Designing a minibinder against ribonuclease VapC

The target is ribonuclease VapC from Ruania.

Target sequence: MIVVDTNVLSEPLRPSPDPLVLAWLAGHQQQIALTTISIAELLYGARRLPKGRGQSHLLAAIDQLVESAADRLYDFDRAAAASYASLRSERDRAGQPGATEDLMIAGICRVHHASLATRNGRDFLGCGLQLIDPWSPHTTQP

Starting binder sequence: NREEKEKKFKEEYNKLIRFIEEWKRKGADPDSKEFVEGLGKKYSNFQKAAIDYIKALDDDDDDDDDHSEFGTGHAYFIYVYIFYIALFKQ

Predicted complex (target, then binder):
């Protein structure tokens, strides 16, 4: 399983999405997992929109995405919290503090033994993860 | 006209999904130039149709409580979820 971060998840939203990333998402469909951290970011973005039909359609679409991905949606649960605490402690001691959300995602990935797809792989160095950059297809080869 | 835009949106969605399913059935390499370029074109057509449909929904809605410009970054979230629903549905 490959966890995607919010940047990878958001690429199809851009006005001119990179077709390499679109192809990567389509080709790895059965291996892609989401986190409740990414869902929280999406819900927050939707809740910031003005009330109206646009907001309502977006909230309904998020609900459908969550339901469709239910067997591949990873929670920030008790095990992930313990993994996060260890990662954060190690990174603080190494002088390499990370963003809280990034370390929470990394903790989830470790619990599930998942790779992480991200454009910002350097933010996850030292987290003990296999990193994939969908914008650079030669890095996705085994 | 909302109904016309909805029909076009559904047509482009179905074309995009058939293209992806056909390449999966063939066991195609997702890094192949033919797949990447073909997917980019199908997605661009779908994205245009989705934008037109969302604009038609906003124009037909009374919008008395919605002062934001339609077609901003906020509208793009709808396209992601439609795309990912397609990816995760079998």
């Amino acid at each position: 399983m490959i966890v995607v971060d919010t940047n990878v998840l958001s690429e199809p939203l851009r006005p001119s999405p990179d077709p390499l990333v679109l192809a990567w998402l389509a080709g790895h469909q059965q291996q892609i997992a989401l986190t409740t951290i990414s869902i929280a970011e999406l819900l927050y973005g939707a809740r910031r929109l003005p009330k109206g039909r646009g907001q309502s359609h977006l909230l309904a679409a998020i609900d459908q995405l969550v339901e469709s991905a239910a067997d591949r949606l990873y929670d920030f649960d008790r095990a992930a919290a313990a993994s996060y605490a260890s990662l954060r402690s190690e990174r603080d001691r190494a002088g390499q503090p990370g963003a809280t959300e990034d370390l929470m995602i990394a903790g989830i990935c470790r619990v599930h033994h998942a790779s992480l797809a991200t454009r910002n792989g350097r933010d996850f160095l030292g987290c003990g993860l296999q990193l994939i950059d969908p914008w650079s297809p030669h890095t996705t080869q085994p | 006209n909302r109904e016309e835009k909805e029909k076009k949106f559904k047509e482009e969605y179905n074309k995009l999904i058939r293209f992806i399913e056909e390449w999966k059935r063939k066991g195609a390499d997702p890094d192949s130039k033919e797949f990447v370029e073909g997917l980019g074109k199908k997605y661009s057509n779908f994205q245009k149709a989705a934008i037109d449909y969302i604009k038609a929904l906003d124009d037909d809605d009374d919008d008395d409580d919605d002062h934001s410009e339609f077609g901003t970054g906020h509208a793009y979230f709808i396209y992601v979820y439609i795309f990912y629903i397609a990816l995760f549905k079998q």

All structures and binding outcomes described here are computer predictions, not measurements.

The first candidate carries Gly71→Gln + His74→Ala in the binder's third helix, and the modelled interface improves. Position 74 gives up its packing against target Leu49, and position 71 has no stable partner before or after. The binder shifts, bringing its Tyr76, Tyr79 and Val80 onto target Leu58, Leu13 and Ala61, respectively. The benefit may lie in this repositioning, though neither mutation can be credited alone. This candidate becomes the baseline.

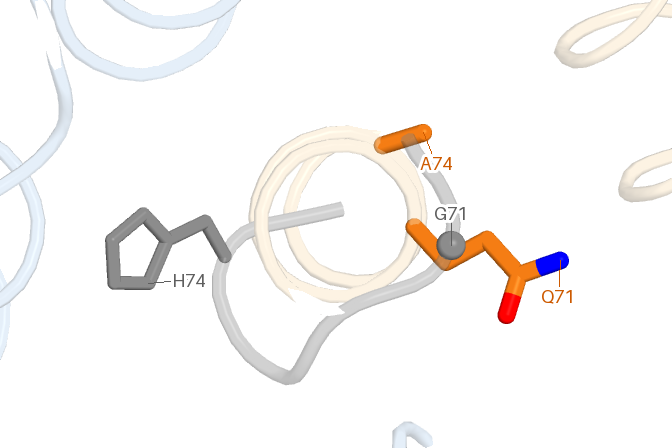
Gly71→Gln + His74→Ala, with the old binder overlaid on the new pose and no target residue near enough to draw; close-ups show old side chains in gray, new ones in orange and target residues in blue. Throughout, dashed lines are the polar contacts of just the one model drawn; the text follows the consensus of the predictions, so the two can differ.

Ile20→Ala + Asp31→Lys is predicted to be tolerated, with no real gain. Shortening position 20 in the first helix removes a contact with target Ala26, while loop position 31 rests against target Pro137 with either charge. Neither side chain seems decisive, and the baseline stays.

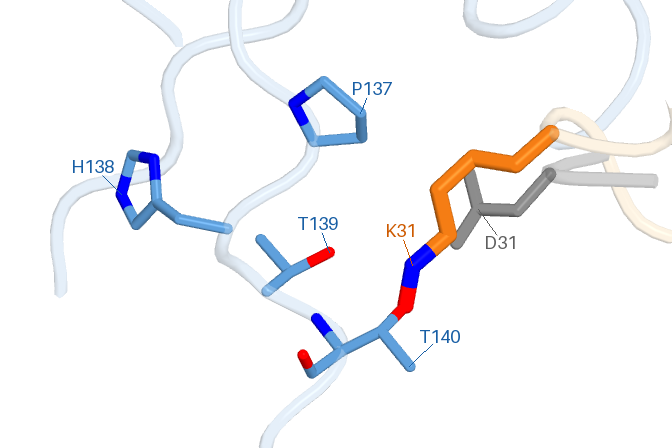
Asp31→Lys beside target Pro137, His138, Thr139 and Thr140.

With Lys24→His + Asp31→Tyr + Tyr79→Trp + Phe88→Gln, computed binding is about level. His24 trades target Gln29 for Gly27 and a hydrogen bond to the Ala26 backbone, and Tyr31 adds a hydrogen bond to target Trp24. However, Trp79 loses the tyrosine's hold on target Leu9, Pro12 and Leu13, and Gln88 leaves target Ser68, Ala69 and Arg72 for Gln29. Gains and losses may cancel, and the set is not kept.

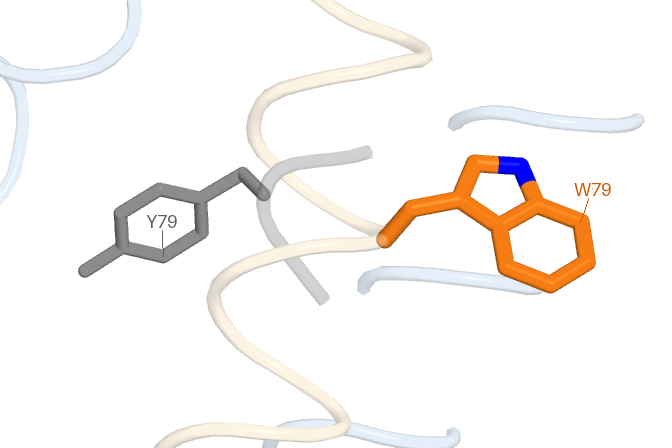
Tyr79→Trp, with the old binder overlaid on the new pose and no target residue near enough to draw.

Glu69→Asp + Phe77→Arg + Tyr79→Phe + Val80→Leu, all in the third helix, is expected to reduce affinity. In a shifted pose, Asp69 loses target Pro50, Phe79 has no lasting contact, and Leu80 moves from target Ala61 to Leu13. Arg77 lies against target Leu58 instead of His57 and Ala61. A charge beside leucine is a plausible cost, but the mutations cannot be separated.

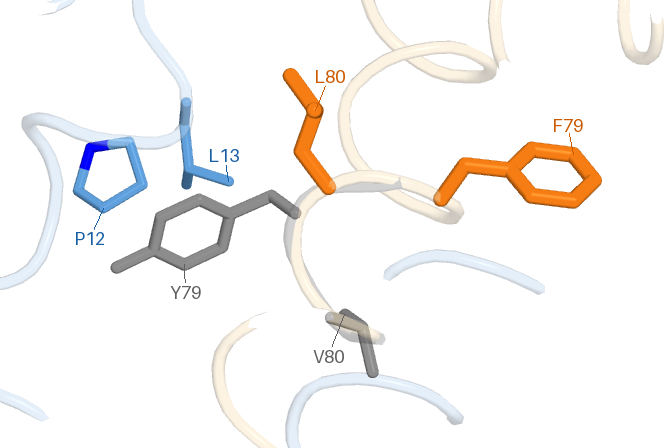
Val80→Leu and Tyr79→Phe near target Pro12 and Leu13, with the old binder overlaid on the new pose.

Gln47→Arg, in the second helix, gives a predicted loss. The glutamine hydrogen-bonds to the backbone of target Arg14, whereas the arginine only leans on Pro15, and the binder shifts. A neutral amide may suit this loop better than a long cation placed near the target's own arginine. Gln47 stays.

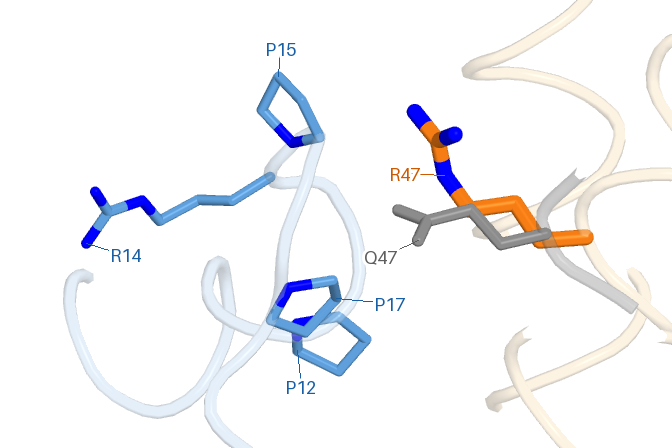
Gln47→Arg with target Pro12, Arg14, Pro15 and Pro17.

For Tyr43→Glu + Ala75→Arg, computed binding goes down sharply, and no reliable bound arrangement emerges. In the baseline, Tyr43 of the second helix hydrogen-bonds to the target Pro12 backbone and packs against Pro12, Pro17 and Leu22, while Ala75 only grazes target Leu13. Replacing an aromatic ring with a carboxylate on that nonpolar patch is probably costly, although the bulky Arg75 may also contribute.

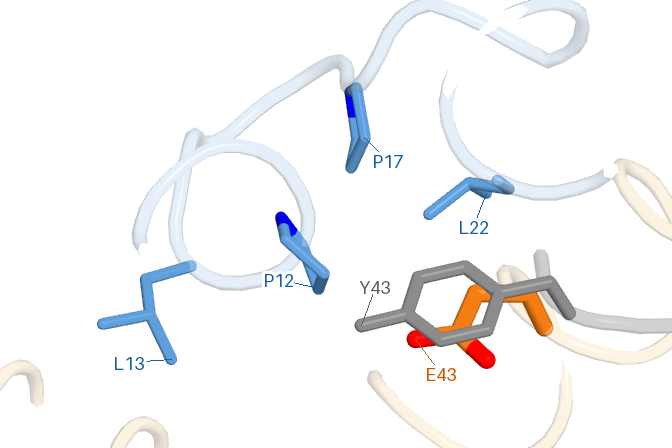
Tyr43→Glu with target Pro12, Leu13, Pro17 and Leu22.

The modelled interface deteriorates with Phe70→Ser + Tyr84→Gln in the third helix. Tyr84 packs against target Ser68, but the glutamine merely brushes Leu65 and Ser68. Ser70 loses the phenylalanine's faint contact with target Gly54. Reduced nonpolar surface could explain the result, without showing which position matters more.

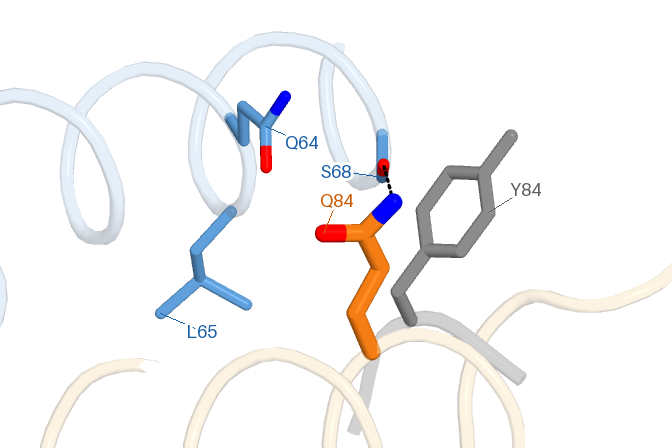
Tyr84→Gln with target Gln64, Leu65 and Ser68.

Leu39→Ile + Tyr79→Phe is expected to enhance affinity. Ile39, in the second helix, keeps the leucine's contacts with target Leu22 and Ala23. Phe79 retains target Leu13 but gives up Pro12 and Leu9, including a backbone hydrogen bond, while binder Phe88 gains target Leu34. These contacts do not readily explain the gain, and Phe79 also appeared in an unfavorable set, so its value may depend on context. Both mutations enter the baseline.

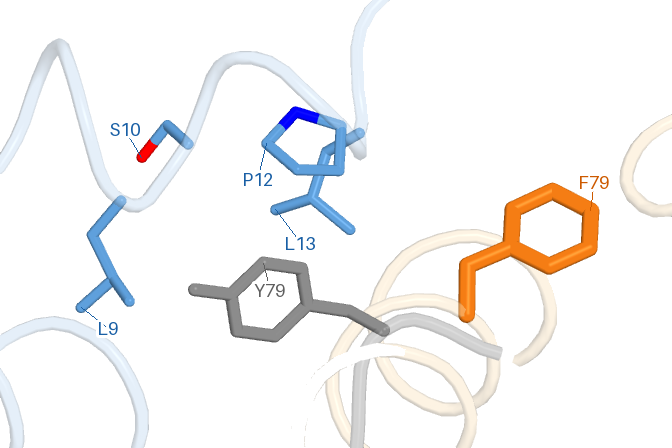
Tyr79→Phe with target Leu9, Ser10, Pro12 and Leu13.

His67→Asp + Val80→Asn leaves computed binding essentially unchanged. Loop position 67 has no steady partner in either form. Position 80 exchanges glancing contacts with target Leu42 and Leu65 for an equally faint one with Gln64, so there appears to be little to lose in this pose. The baseline stands.

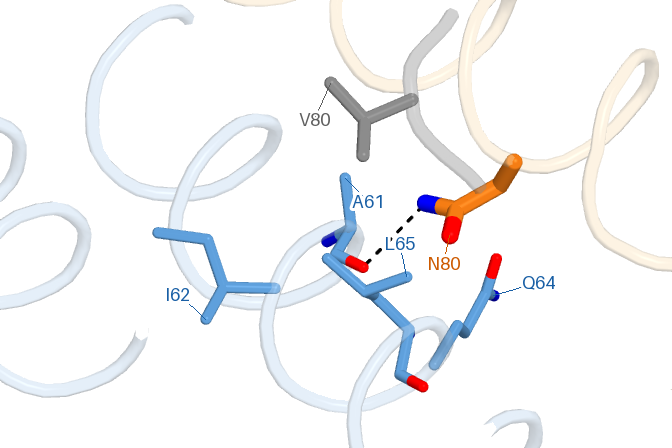
Val80→Asn near target Ala61, Ile62, Gln64 and Leu65, with the old binder overlaid on the new pose.

Leu87→Gln, near the end of the third helix, is predicted to be neutral. The leucine packs against target Leu25, Ala26 and Gln29, and its backbone hydrogen-bonds to Gln29; the glutamine only skims Arg72. The binder shifts and its Asp58 meets target Arg53, which may compensate. Leu87 is retained.

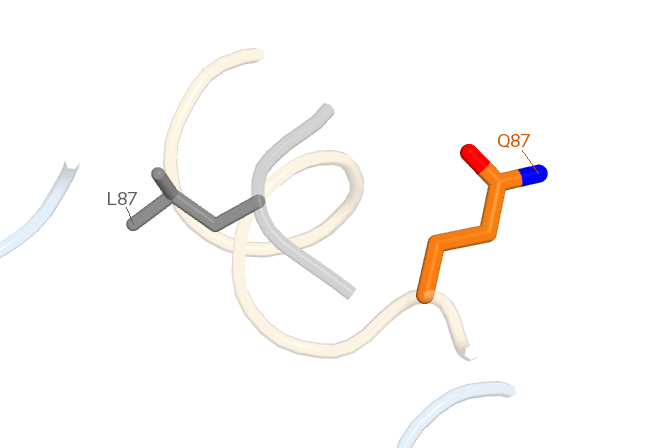
Leu87→Gln, with the old binder overlaid on the new pose and no target residue near enough to draw.

Phe77→Val makes no appreciable difference to predicted affinity. The valine keeps the contact with target Leu58 and adds Leu13, suggesting that a small hydrophobic group can serve between these leucines. It is not adopted.

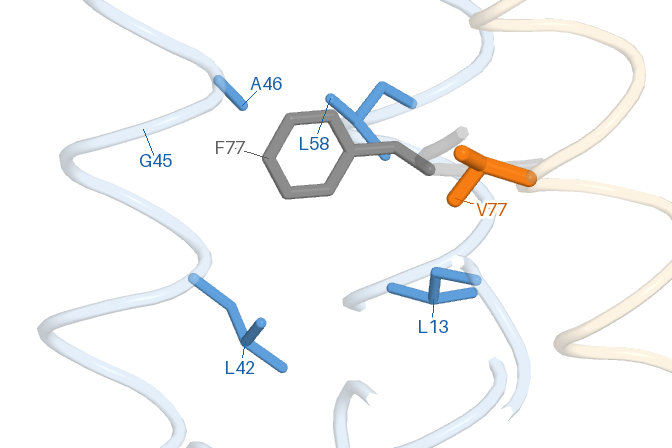
Phe77→Val with target Leu13, Leu42, Gly45, Ala46 and Leu58.

Phe70→Asp + Gly73→Tyr + Ile78→Ala + Tyr81→Leu is predicted to be advantageous, and the third helix settles into a new position. Where Tyr81 hardly reached target Gln64, Leu81 packs against Leu13, Ala61 and Ile62. Ala78 and Asp70 replace unengaged residues and meet the target at His57 and Leu58, and at Leu49 and Pro50, respectively; Tyr73 finds no stable partner. Binder Gln71 now hydrogen-bonds to the target Pro50 backbone. Smaller side chains may let the helix sit closer, but the credit belongs to the whole set, which becomes the baseline.

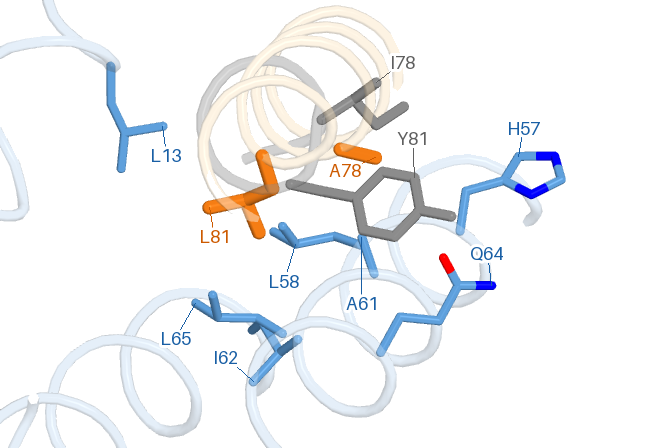
Tyr81→Leu and Ile78→Ala with target Leu13, His57, Leu58, Ala61, Ile62, Gln64 and Leu65.

With Tyr76→Arg + Leu87→Phe, computed binding goes down. Arg76 packs on target Pro15, which the tyrosine only grazed, and Phe87 adds target Leu25 and Ile32 to the Gln29 contact. Farther along the helix, however, binder Gln71 loses its hydrogen bonds to the backbone of target Pro50 and Gln55. That loss may outweigh the local gains, and the pair is dropped.

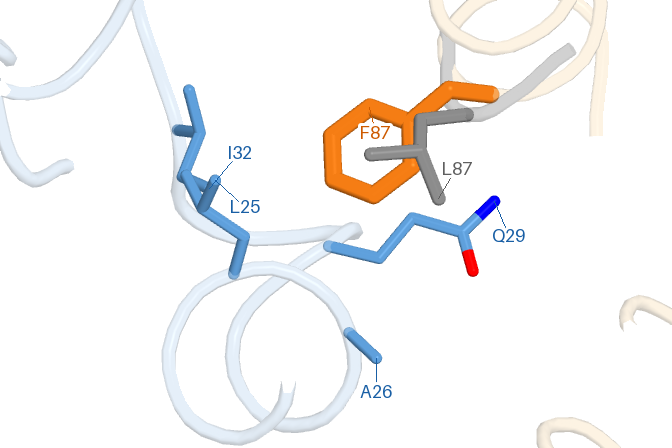
Leu87→Phe with target Leu25, Ala26, Gln29 and Ile32.

Tyr84→Ile yields a predicted gain. In this baseline the tyrosine hydrogen-bonds to the backbone of target Val8 and Leu9 and packs against Leu9, Pro12 and Leu25. Isoleucine gives up those bonds and Leu25, but keeps Leu9 and Pro12 and reaches Leu13 and Leu65. This leucine-rich site seems to favor a compact hydrocarbon, consistent with the earlier loss when Gln84 was in the set. Ile84 is carried forward.

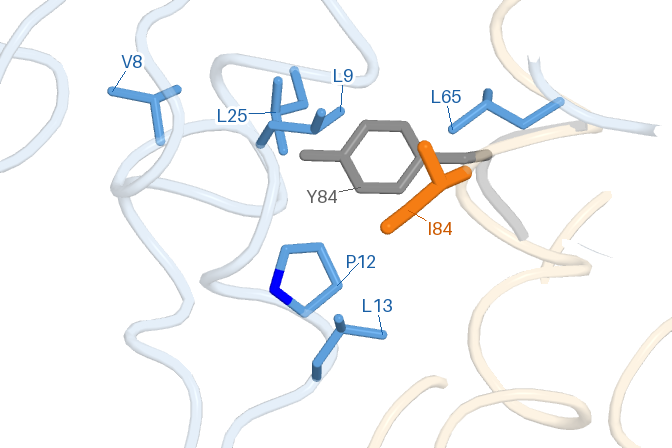
Tyr84→Ile with target Val8, Leu9, Pro12, Leu13, Leu25 and Leu65.

Val36→Leu + Ile85→Phe is predicted to be severely damaging. Leu36, in the second helix, keeps target Leu20 but trades Pro19 for Ala23. Phe85 leaves target Gln64 and Leu65 for Ser68, while binder Ala78 and Ile84 lose target Leu58 and Leu13, respectively. The extra bulk may disturb the fit of the helices, though either mutation could be responsible.

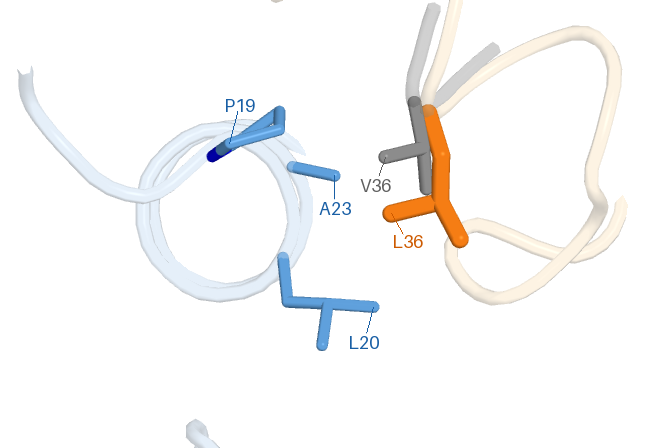
Val36→Leu with target Pro19, Leu20 and Ala23.

Gln47→Arg, tried on the current baseline, is expected to reduce affinity. This time the arginine preserves the glutamine's hydrogen bonds to the backbone of target Arg14 and Pro15, keeps Pro17 and adds packing on Pro15. The contacts therefore do not account for the loss. An unfavorable positive charge near target Arg14 would fit both tests.

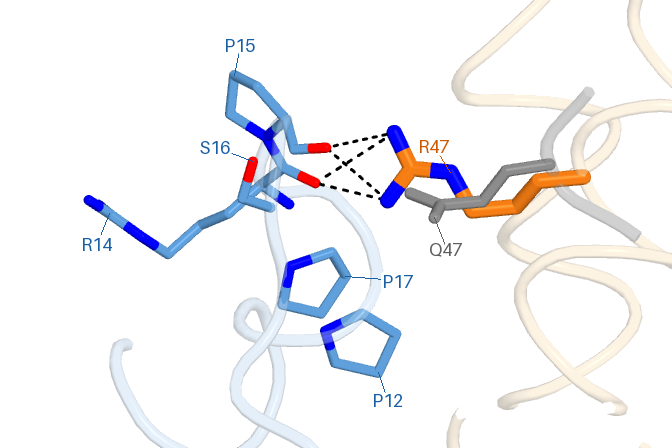
Gln47→Arg with target Pro12, Arg14, Pro15, Ser16 and Pro17.

Phe77→Val also returns, and computed binding holds steady. Both side chains pack against target Leu13 and Leu58, again suggesting that the ring is dispensable. The baseline keeps Phe77.

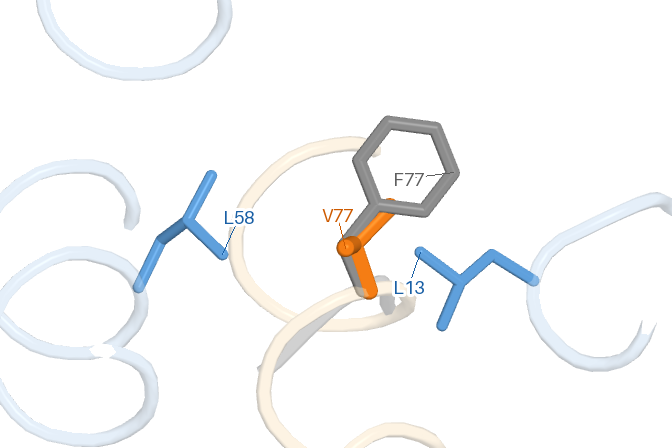
Phe77→Val with target Leu13 and Leu58.

Asp63→Ser, in the binder's acidic loop, is predicted to be tolerated but brings no benefit. It removes a salt bridge to target Arg53 and forms nothing in its place. Ion pairs exposed to water often contribute little, which may be the case here. Asp63 remains.

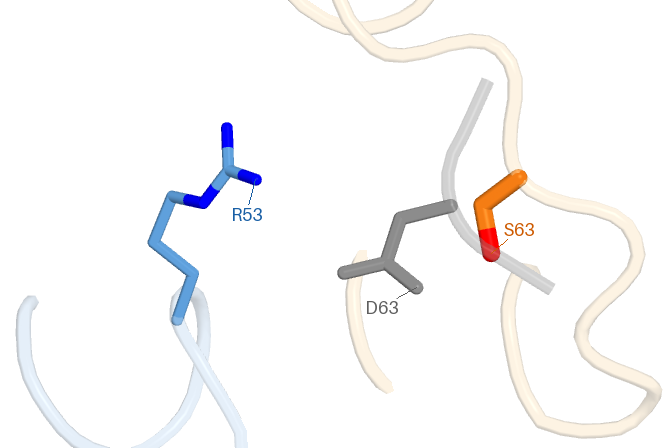
Asp63→Ser with target Arg53.

With Ala75→His + Ile82→Gln in the third helix, the modelled interface improves. Ala75 only brushed target Gly54, whereas histidine packs against Arg53, Gly54 and His57 and hydrogen-bonds to His57. Gln82 replaces an unengaged isoleucine and hydrogen-bonds to target Gln64. Binder Ile84 loses target Leu13 and Leu65, but matching these polar target residues with polar partners appears to be worth more. Both mutations are kept.

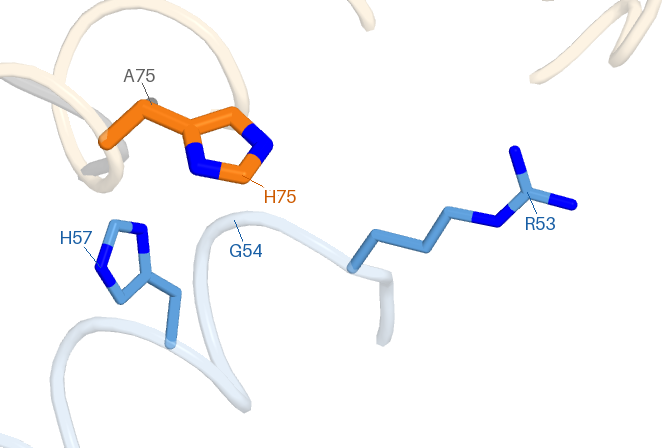
Ala75→His with target Arg53, Gly54 and His57.

This last candidate is the best overall, with a confidently modelled interface and far better predicted binding than the starting design. It combines Leu39→Ile + Phe70→Asp + Gly71→Gln + Gly73→Tyr + His74→Ala + Ala75→His + Ile78→Ala + Tyr79→Phe + Tyr81→Leu + Ile82→Gln + Tyr84→Ile.

Final binder sequence: NREEKEKKFKEEYNKLIRFIEEWKRKGADPDSKEFVEGIGKKYSNFQKAAIDYIKALDDDDDDDDDHSEDQTYAHYFAFVLQFIIALFKQ

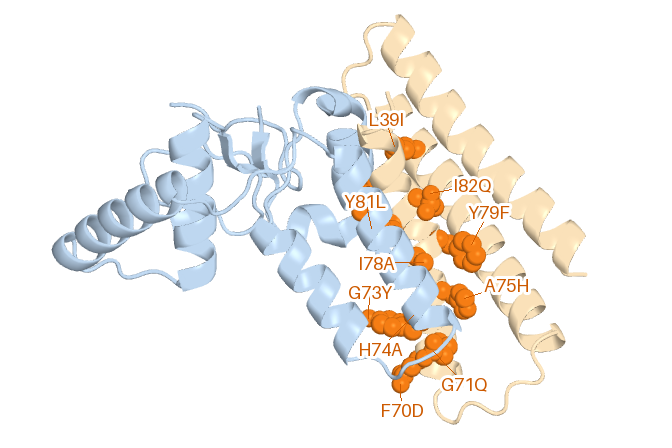
The final complex, with the target in pale blue, the binder in pale orange and side chains that differ from the start as orange spheres.

Against this target, the predictions favor a third helix with a compact hydrophobic face. Binder Ala74 and Ala78 lie against target Leu58, Phe or Val at 77 spans target Leu13 and Leu58, and Leu81 meets target Leu13, Ala61 and Ile62. Ile84, the one improvement isolated on its own, covers target Leu9 and Pro12, with Ile85 on target Gln64 and Leu65. In the second helix, the favored design has Val36 and Ile39 on the target helix running through Pro19 to Ala23, and Tyr43 against target Pro12, Pro17 and Leu22.

Around this core, the predictions favor neutral hydrogen-bonding side chains: Gln47 for the target backbone at Arg14 and Pro15, Gln71 for the backbone between Pro50 and Gln55, His75 for target His57, and Gln82 for target Gln64. Binder positions 63 and 87 appear more forgiving, accepting Ser and Gln, respectively.

The clearest substitution to avoid is arginine at 47. The predictions also disfavor Glu43 with Arg75, added bulk at 36 and 85 together, and the sets containing Arg76, Arg77 or Gln84, although none of these combinations identifies a single cause.